User: What surface of the target does this antibody cover? The target is a fibronectin type-III domain-containing protein from cartilaginous fish (Chondrichthyes), and the binder is an Fv with a heavy chain (HC) and a light chain (LC).

Target sequence: HCYLTRLLFLHPEPPDTPTNVQLSVTSSTSLTVTFEEPLCVNSAIVTRYKVEWSCHKDFTPLCGVIIMHNLSTLNCPITGLLTGKEYYIRVSAANMKGWGAPQASTPPFAAPSSE

Starting Fv: VH: EVKLHQSGAELVNPGASVKISCKAPGYGFADDLMEWVKQRPGHGLEWIGEIDPEYGLTNYNEKFKDKATFTADTSSNTAYMQLSSLTSDDSAVYYCAKEEFRYWGQGTTVTVSS VL: DIELTQSPSSMYASLGERVTITCKASQDIDNYLNWFQQKPGKSPKTLIYHTDKLADGVPSRFSGSGSGQDYSLIISSLEFEDMGIYYCLQYFSRLKTFGGGTKLELK

This is the structural model for those sequences.
């Protein structure tokens, strides 16, 4: 899976994108993103995940951020959102070398609703 | 392992402002949120808000949004909280914290005199 | 706001006793809960993160459990240095809140 990691022993780089990033509506004011660990951690363990959301598909500006340090639960509730407003979500993983590239959610956006 | 060092105690007049600093280790400062917490004598802990030092993105407890202002300087690995229009209710120990409150600063005592 | 109600607000216990402190949330917080110990004149010290994960350097006599709205901190055999005030925190919501604290005193 991790060709560069196997070839470049002790040459850590930031992790690959998180995988299976799924976005769901969980209340009229909340969304939840679930995800799985990166395919390749690039010779350093993943220490944290970042969940970012924005009302704009280019994530400029961001509306908010959550940084998760518990790696046993890859489920992130995003609370305090405006009902009916569309939010784009992306997730990144970090190791000792810093943050890797973000992975956008599937679906790419959602709006909190009572349904 | 994160060690957070806060600025020293402050004795200030009512109506003044004070700026508290919190210095973190250089590695990873910009890659994590800084949390701010208030503790009044005989009262519990109260979350003030947080800042993402990379983007300056803030999230304030509504109770404190007109009281506290967060900034961060990634070049010095230091976060700041400014408290404005001080009253006796602002006399407290203020803490910074990182990594989902896993690491705490030593606290900064602010005393607002009469 | 998510309210955290700690019980008891204070208690006396004997050395070697098993101590249980509870934290009840006003809604399901999905295990997003930490426990802290604070001794007089000191900053809070993290004991347990994310319901049941023991923080580095914390003695194994401390443990946490719970789910949904109901969480507990357990000290299996009380030692003298365990006196202090214990707080819970939820970070499920973007508006973080602390419990009111539990003062633990030697009987």
């Amino acid at each position: 899976h991790c060709y560069l990691t196997r070839l470049l022993f002790l040459h850590p780089e930031p992790p690959d994108t998180p995988t299976n990033v799924q976005l769901s509506v969980t209340s009229s004011t909340s969304l939840t993103v679930t995800f799985e660990e990166p395919l390749c951690v690039n010779s350093a363990i993943v220490t944290r995940y970042k969940v970012e959301w924005s009302c704009h598909k280019d994530f400029t500006p961001l509306c908010g951020v959550i940084i998760m340090h518990n790696l046993s639960t890859l489920n992130c509730p995003i609370t305090g959102l405006l009902t009916g407003k569309e939010y784009y979500i992306r997730v990144s993983a970090a190791n000792m070398k810093g943050w890797g590239a973000p992975q956008a959610s599937t679906p790419p956006f959602a709006a909190p609703s009572s349904e | 392992e994160v060690k957070l060092h806060q600025s020293g105690a402050e004795l200030v007049n009512p109506g003044a402002s004070v700026k508290i600093s919190c210095k973190a280790p250089g590695y990873g400062f910009a890659d994590d949120l800084m949390e701010w917490v208030k503790q009044r004598p005989g009262h519990g802990l109260e979350w003030i808000g947080e800042i993402d030092p990379e983007y300056g993105l803030t999230n304030y407890n509504e109770k404190f949004k007109d009281k506290a202002t967060f900034t961060a300087d990634t070049s010095s690995n230091t976060a700041y909280m400014q408290l404005s229009s001080l009253t006796s209710d602002d006399s407290a120990v203020y803490y910074c914290a990182k990594e989902e409150f896993r690491y705490w600063g030593q606290g900064t005592t602010v005393t607002v005199s009469s | 706001d998510i309210e955290l109600t700690q019980s008891p607000s204070s208690m006396y216990a004997s050395l070697g006793e098993r101590v249980t402190i509870t934290c009840k949330a006003s809604q399901d917080i999905d295990n997003y809960l930490n426990w802290f110990q604070q001794k007089p004149g000191k900053s809070p010290k993290t004991l347990i993160y994310h319901t049941d994960k023991l923080a580095d350097g914390v003695p194994s006599r401390f443990s946490g459990s719970g789910s949904g709205q109901d969480y507990s901190l357990i000290i299996s055999s009380l030692e003298f240095e365990d006196m202090g005030i214990y707080y819970c925190l939820q970070y499920f919501s973007r508006l973080k809140t602390f419990g009111g604290g539990t003062k633990l005193e030697l009987k």

Model: It covers a patch of beta strands and adjoining loops. The HC lies along the target's Leu62 to His69 stretch and reaches Arg48 and Trp99, while the LC meets the target's Trp53, Asn70, Asn75, Pro77 and Thr79. Numbering is sequential along each chain and follows no antibody scheme. All structures and binding effects here come from computation, not experiment.

User: What happens in the first trial, HC Tyr27 to Phe?

Model: It is predicted to be neutral. Neither ring makes a lasting contact with the target from this CDR-H1 position, so the hydroxyl seems dispensable. Nearby HC Asp31 loses a hydrogen bond to the target's Trp99 at no evident cost. The starting Fv remains the best design so far.

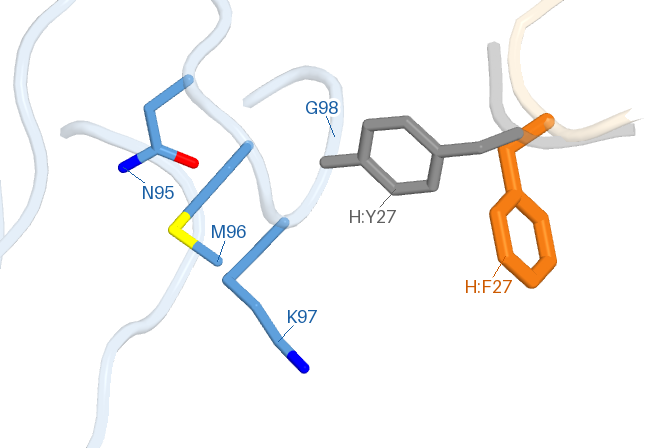
HC Tyr27 to Phe near target Asn95, Met96, Lys97 and Gly98, with the old side chain in gray, the new one in orange and target residues in blue. In every panel, a dashed line is a polar contact in that particular model; the text counts only contacts that most of the models share.

User: And HC Leu57 to Val?

Model: That gives a large predicted loss. In CDR-H2, leucine rests against the target's Gly64 and Val65, whereas the valine variant cannot be placed reliably on the target. Glycine leaves the strand's backbone exposed, and the shorter valine may fail to reach it. Leucine stays.

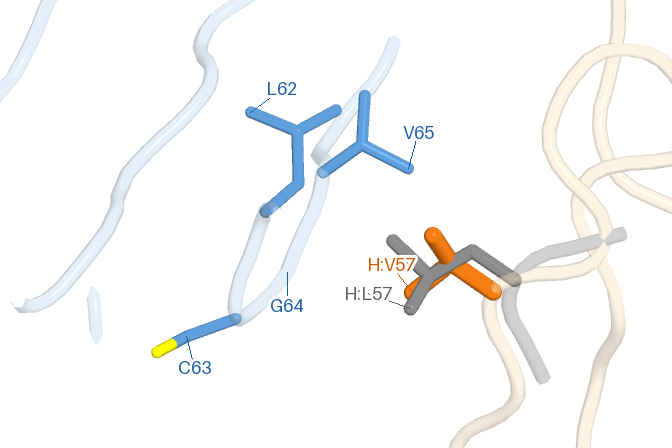
HC Leu57 to Val beside target Leu62, Cys63, Gly64 and Val65.

User: What about HC Asp31 to Tyr?

Model: The variant is predicted to bind far worse. This CDR-H1 aspartate forms a salt bridge with the target's Arg48, and both hydrogen-bonds to and leans on its Trp99. Tyrosine removes the charge and adds bulk, either of which could matter, but its binding mode is too uncertain to tell. Aspartate is retained.

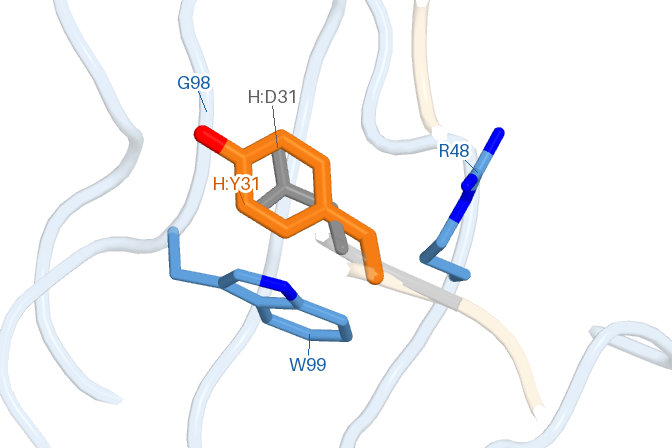
HC Asp31 to Tyr with target Arg48, Gly98 and Trp99.

User: How does HC Arg102 to Lys fare?

Model: The modelled interface improves. The CDR-H3 arginine only grazes the target's His69 and Asn70, and lysine has no steady contact. Elsewhere, HC Asp31 trades its salt bridge with target Arg48 for a backbone hydrogen bond and loses a hydrogen bond to Trp99, while HC Glu100 loses its bond to the target's His69 backbone. These changes do not explain the gain, but Lys102 joins the best design so far.

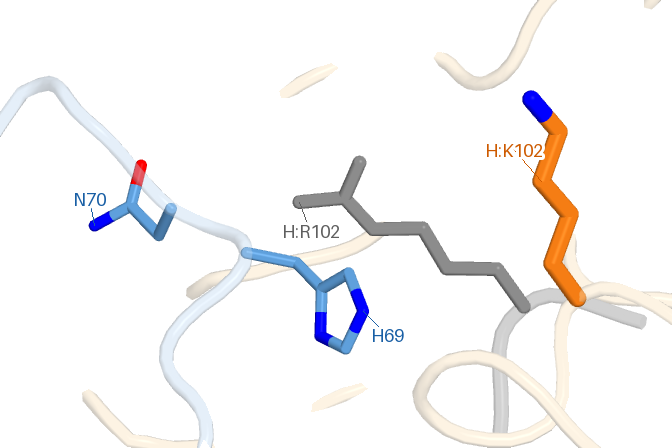
HC Arg102 to Lys near target His69 and Asn70.

User: What comes of HC Glu100 to Asn together with LC Arg94 to Pro?

Model: The pair is predicted to be strongly deleterious. Glu100 in CDR-H3 lies against the target's His69. Arg94 in CDR-L3 contacts the target's Trp53 and Thr79, with a backbone hydrogen bond to the latter. Asparagine is shorter and uncharged, and proline lacks both arginine's reach and a backbone NH. No trustworthy complex emerges, and neither substitution can be blamed individually. Both are dropped.

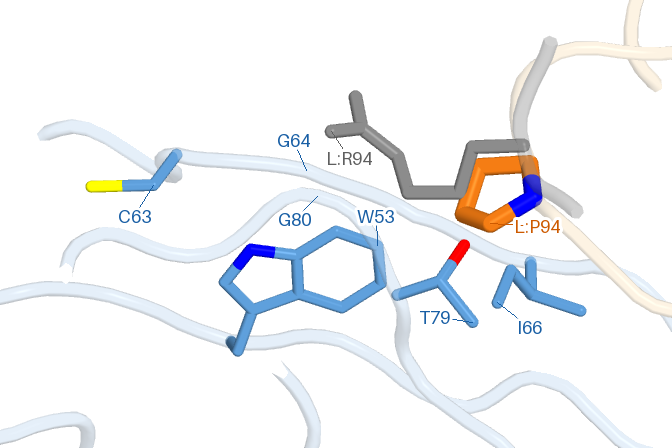
LC Arg94 to Pro, with the variant overlaid on the earlier design's pose, among target Trp53, Cys63, Gly64, Ile66, Thr79 and Gly80.

User: What does HC Leu57 to Phe do?

Model: The modelled interface deteriorates sharply. Leucine now sits against the target's Cys63, Gly64 and Val65, and with phenylalanine the docking becomes uncertain. Since valine also fares badly, hydrophobicity alone seems insufficient, and the site probably suits leucine's particular length and shape. Leucine is kept.

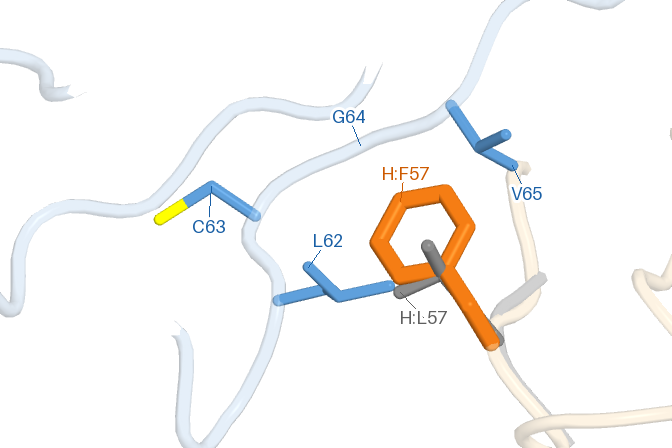
HC Leu57 to Phe alongside target Leu62, Cys63, Gly64 and Val65.

User: And a trial combining HC Tyr55 to Ile with HC Phe101 to Ile?

Model: Together they are predicted to be beneficial. Tyr55 in CDR-H2 packs against the target's Leu62, which isoleucine only brushes, and position 101 in CDR-H3 has no persistent target contact with either residue.

HC Asp31 regains its salt bridge with target Arg48, and HC Glu100 its bond to the target's His69 backbone. However, Asp31 loses backbone bonds to Arg48 and Trp99, and HC Asp32 loses a salt bridge with Arg48. The loops may settle differently, but the cause is unclear and neither substitution earns the credit alone. Both are carried forward.

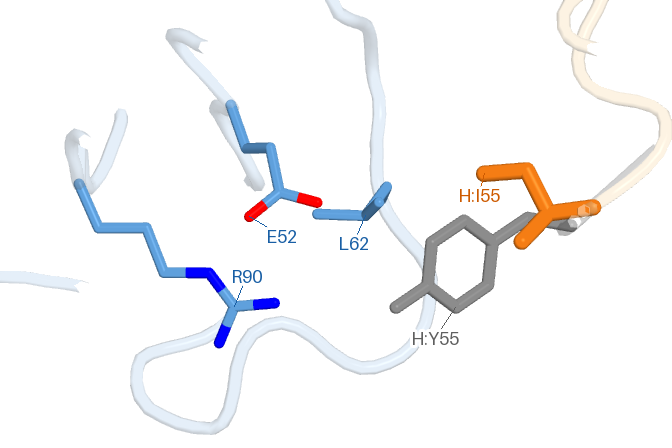
HC Tyr55 to Ile near target Glu52, Leu62 and Arg90.

User: How about LC Phe92 to Leu with LC Arg94 to Lys?

Model: A large loss is predicted. In CDR-L3, Phe92 covers the target's Pro77 and Thr79, while Arg94 engages its Trp53 and Thr79. Aromatic rings pack well against proline, and arginine's flat guanidinium group suits tryptophan. Leucine and lysine preserve hydrophobicity and charge but give up those flat surfaces, which might explain the result. The variant's placement is unreliable, though, and the two effects cannot be separated. Neither is adopted.

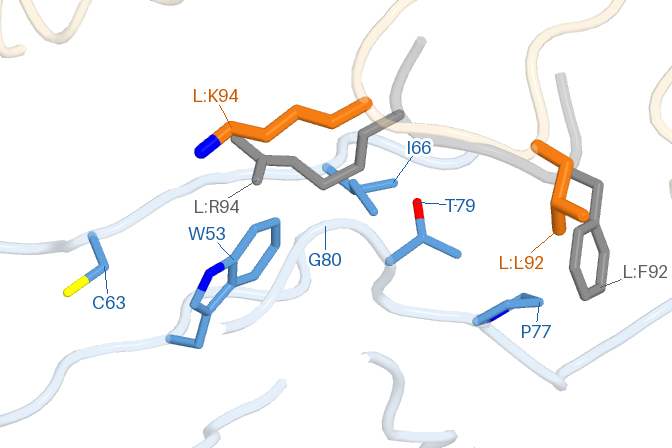
LC Phe92 to Leu and LC Arg94 to Lys with target Trp53, Cys63, Ile66, Pro77, Thr79 and Gly80.

User: What if HC Lys102 goes back to Arg?

Model: The reversal is predicted to be neutral. Neither side chain now holds a contact with the target. Lysine's earlier advantage may therefore depend on the surrounding sequence, and it is weak grounds for a general preference. The best design so far keeps lysine.

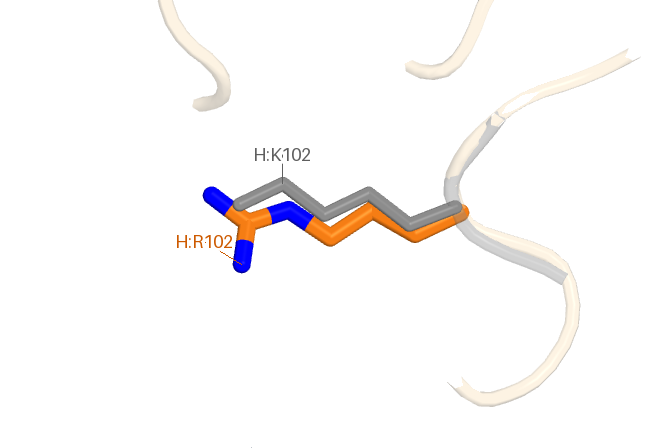
HC Lys102 to Arg, with no target residue close enough to be drawn.

User: What is the effect of HC Asp52 to Leu?

Model: This design is predicted to bind far better. The CDR-H2 aspartate makes only glancing contact with the target's Val65, whereas leucine packs against it. A carboxylate is costly to shield from water beside a nonpolar side chain, so leucine plausibly removes that penalty while adding hydrophobic contact. HC Asp31 also gains backbone hydrogen bonds to the target's Arg48 and Trp99, plus a further bond to Trp99. Leu52 enters the best design so far.

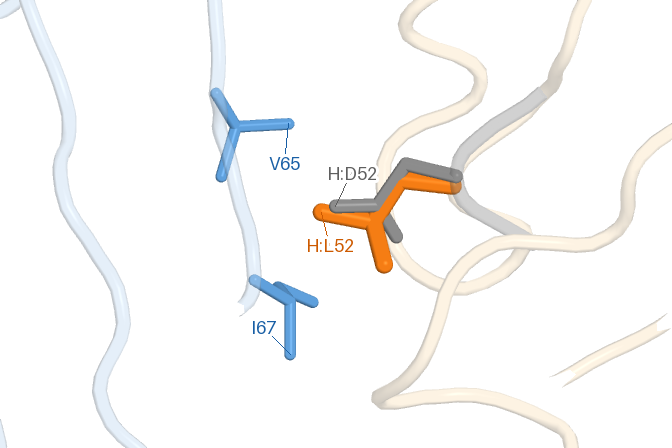
HC Asp52 to Leu beside target Val65 and Ile67.

User: And HC Asp32 to Ser with HC Leu33 to His?

Model: These CDR-H1 substitutions bring a large predicted loss. Asp32 forms a salt bridge with the target's Arg48, hydrogen-bonds to His69 and rests on Ile67, while serine just skims His69. Leu33 packs against the target's Ile67, while histidine meets Val65 and Ile67 only lightly. HC Asp31 also loses its backbone bonds, and HC Leu57 its contact with target Leu62. Lost charge pairing and looser packing could both contribute, and the pair is discarded.

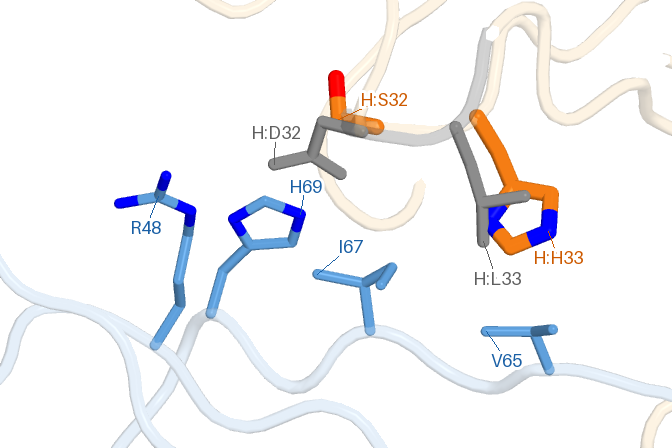
HC Asp32 to Ser and HC Leu33 to His with target Arg48, Val65, Ile67 and His69.

User: What about HC Leu33 to Gln on its own?

Model: Predicted binding is about unchanged. Glutamine gives up leucine's packing on the target's Ile67 but hydrogen-bonds to the backbone of its Val65. HC Asp31 loses its backbone bond to target Trp99, and HC Leu57 lets go of target Leu62. The new bond may compensate, suggesting that position 33 need not be hydrophobic. With no clear gain, leucine remains.

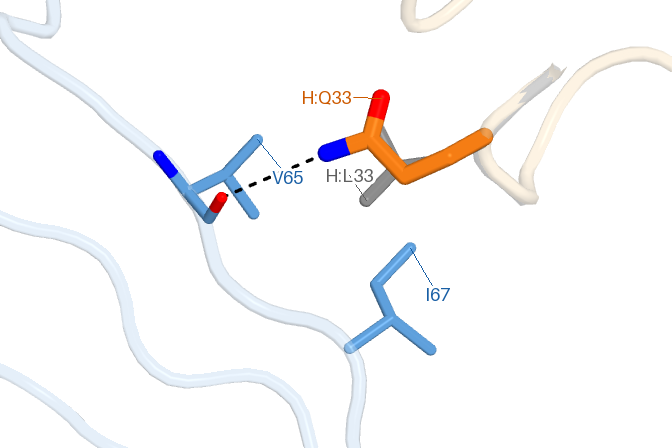
HC Leu33 to Gln next to target Val65 and Ile67.

User: How does HC Leu33 to Val do alongside LC Leu95 to Pro?

Model: The combination is predicted to be deleterious. Valine scarcely reaches the target's Ile67 and, unlike glutamine, has no side-chain hydrogen bond to offer instead. Position 95 has no stable target contact before or after, though proline could reshape CDR-L3.

LC Ser93 gains packing and a hydrogen bond with target Thr79. Meanwhile, HC Glu100 loses a bond to target His69, and the same Asp31 and Leu57 contacts disappear as with glutamine. Either substitution could be responsible, and neither is kept.

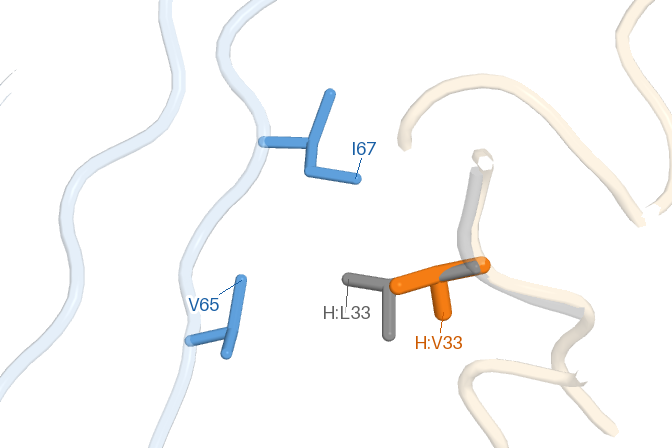
HC Leu33 to Val facing target Val65 and Ile67.

User: What happens with LC Asp30 to Ser?

Model: The modelled interface neither improves nor deteriorates appreciably. The CDR-L1 aspartate is only marginally in touch with the target's Asn75, and serine makes no regular contact, so this charge appears to contribute little. Aspartate stays.

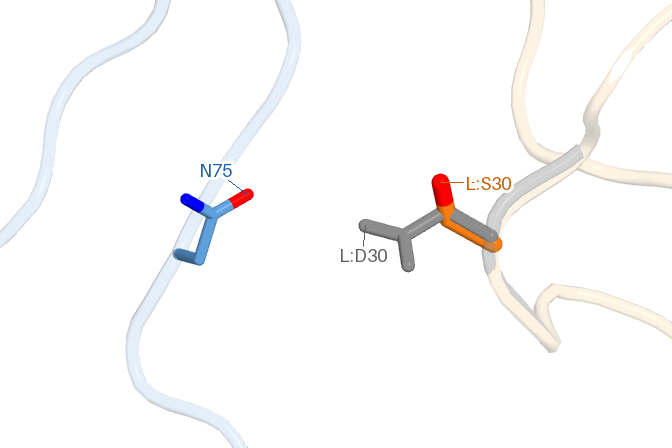
LC Asp30 to Ser near target Asn75.

User: And HC Gly56 to Ser?

Model: It is predicted to be neutral. Neither residue engages the target consistently, and CDR-H2 seems to tolerate the small added side chain. Glycine is left in place.

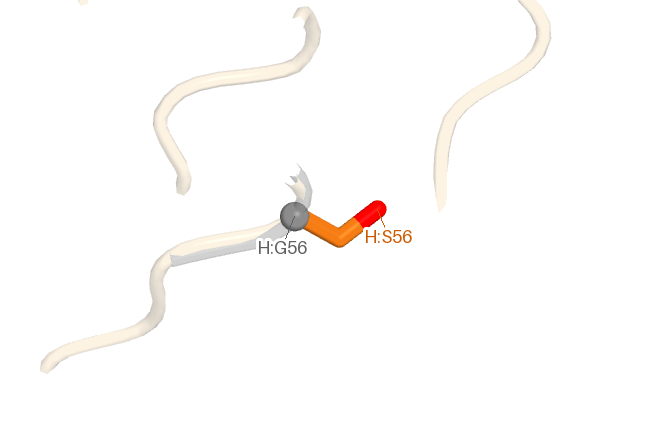
HC Gly56 to Ser, with no target residue near enough to appear.

User: Which design is best overall?

Model: It is the one carrying HC Asp52 to Leu, Tyr55 to Ile, Phe101 to Ile and Arg102 to Lys, with the LC unchanged. Its interface is modelled with confidence, and it is predicted to bind far better than the starting Fv.

Final Fv: VH: EVKLHQSGAELVNPGASVKISCKAPGYGFADDLMEWVKQRPGHGLEWIGEILPEIGLTNYNEKFKDKATFTADTSSNTAYMQLSSLTSDDSAVYYCAKEEIKYWGQGTTVTVSS VL: DIELTQSPSSMYASLGERVTITCKASQDIDNYLNWFQQKPGKSPKTLIYHTDKLADGVPSRFSGSGSGQDYSLIISSLEFEDMGIYYCLQYFSRLKTFGGGTKLELK

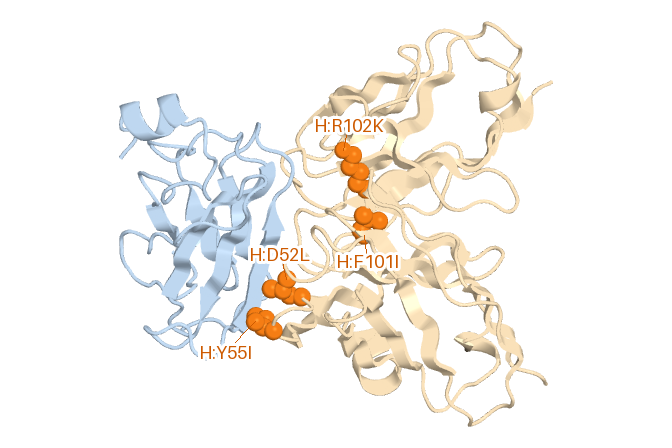
The whole final complex, with the target in pale blue, the binder in pale orange and side chains that differ from the start as orange spheres.

User: So what does this target want from a binder?

Model: The predictions favor well-fitted aliphatic side chains along the target's Leu62 to Ile67 stretch. That means leucine at HC 52 against Val65, leucine at HC 57 over Gly64 and Val65, and leucine at HC 33 against Ile67, where a glutamine bonding to the strand's backbone does about as well.

Around the target's Arg48, His69 and Trp99, they favor acidic residues, most clearly HC Asp31. HC Asp32 and Glu100 also look worth keeping, as do LC Phe92 on target Pro77 and LC Arg94 on target Trp53 and Thr79, although these are only changed in pairs. LC Tyr32 and His50 hydrogen-bond to the target's Asn75 and Asn70 respectively, but remain untested.

The predictions argue against aspartate at HC 52, valine or phenylalanine at HC 57, tyrosine at HC 31, and replacing the two CDR-L3 contact residues together, even with chemically similar side chains.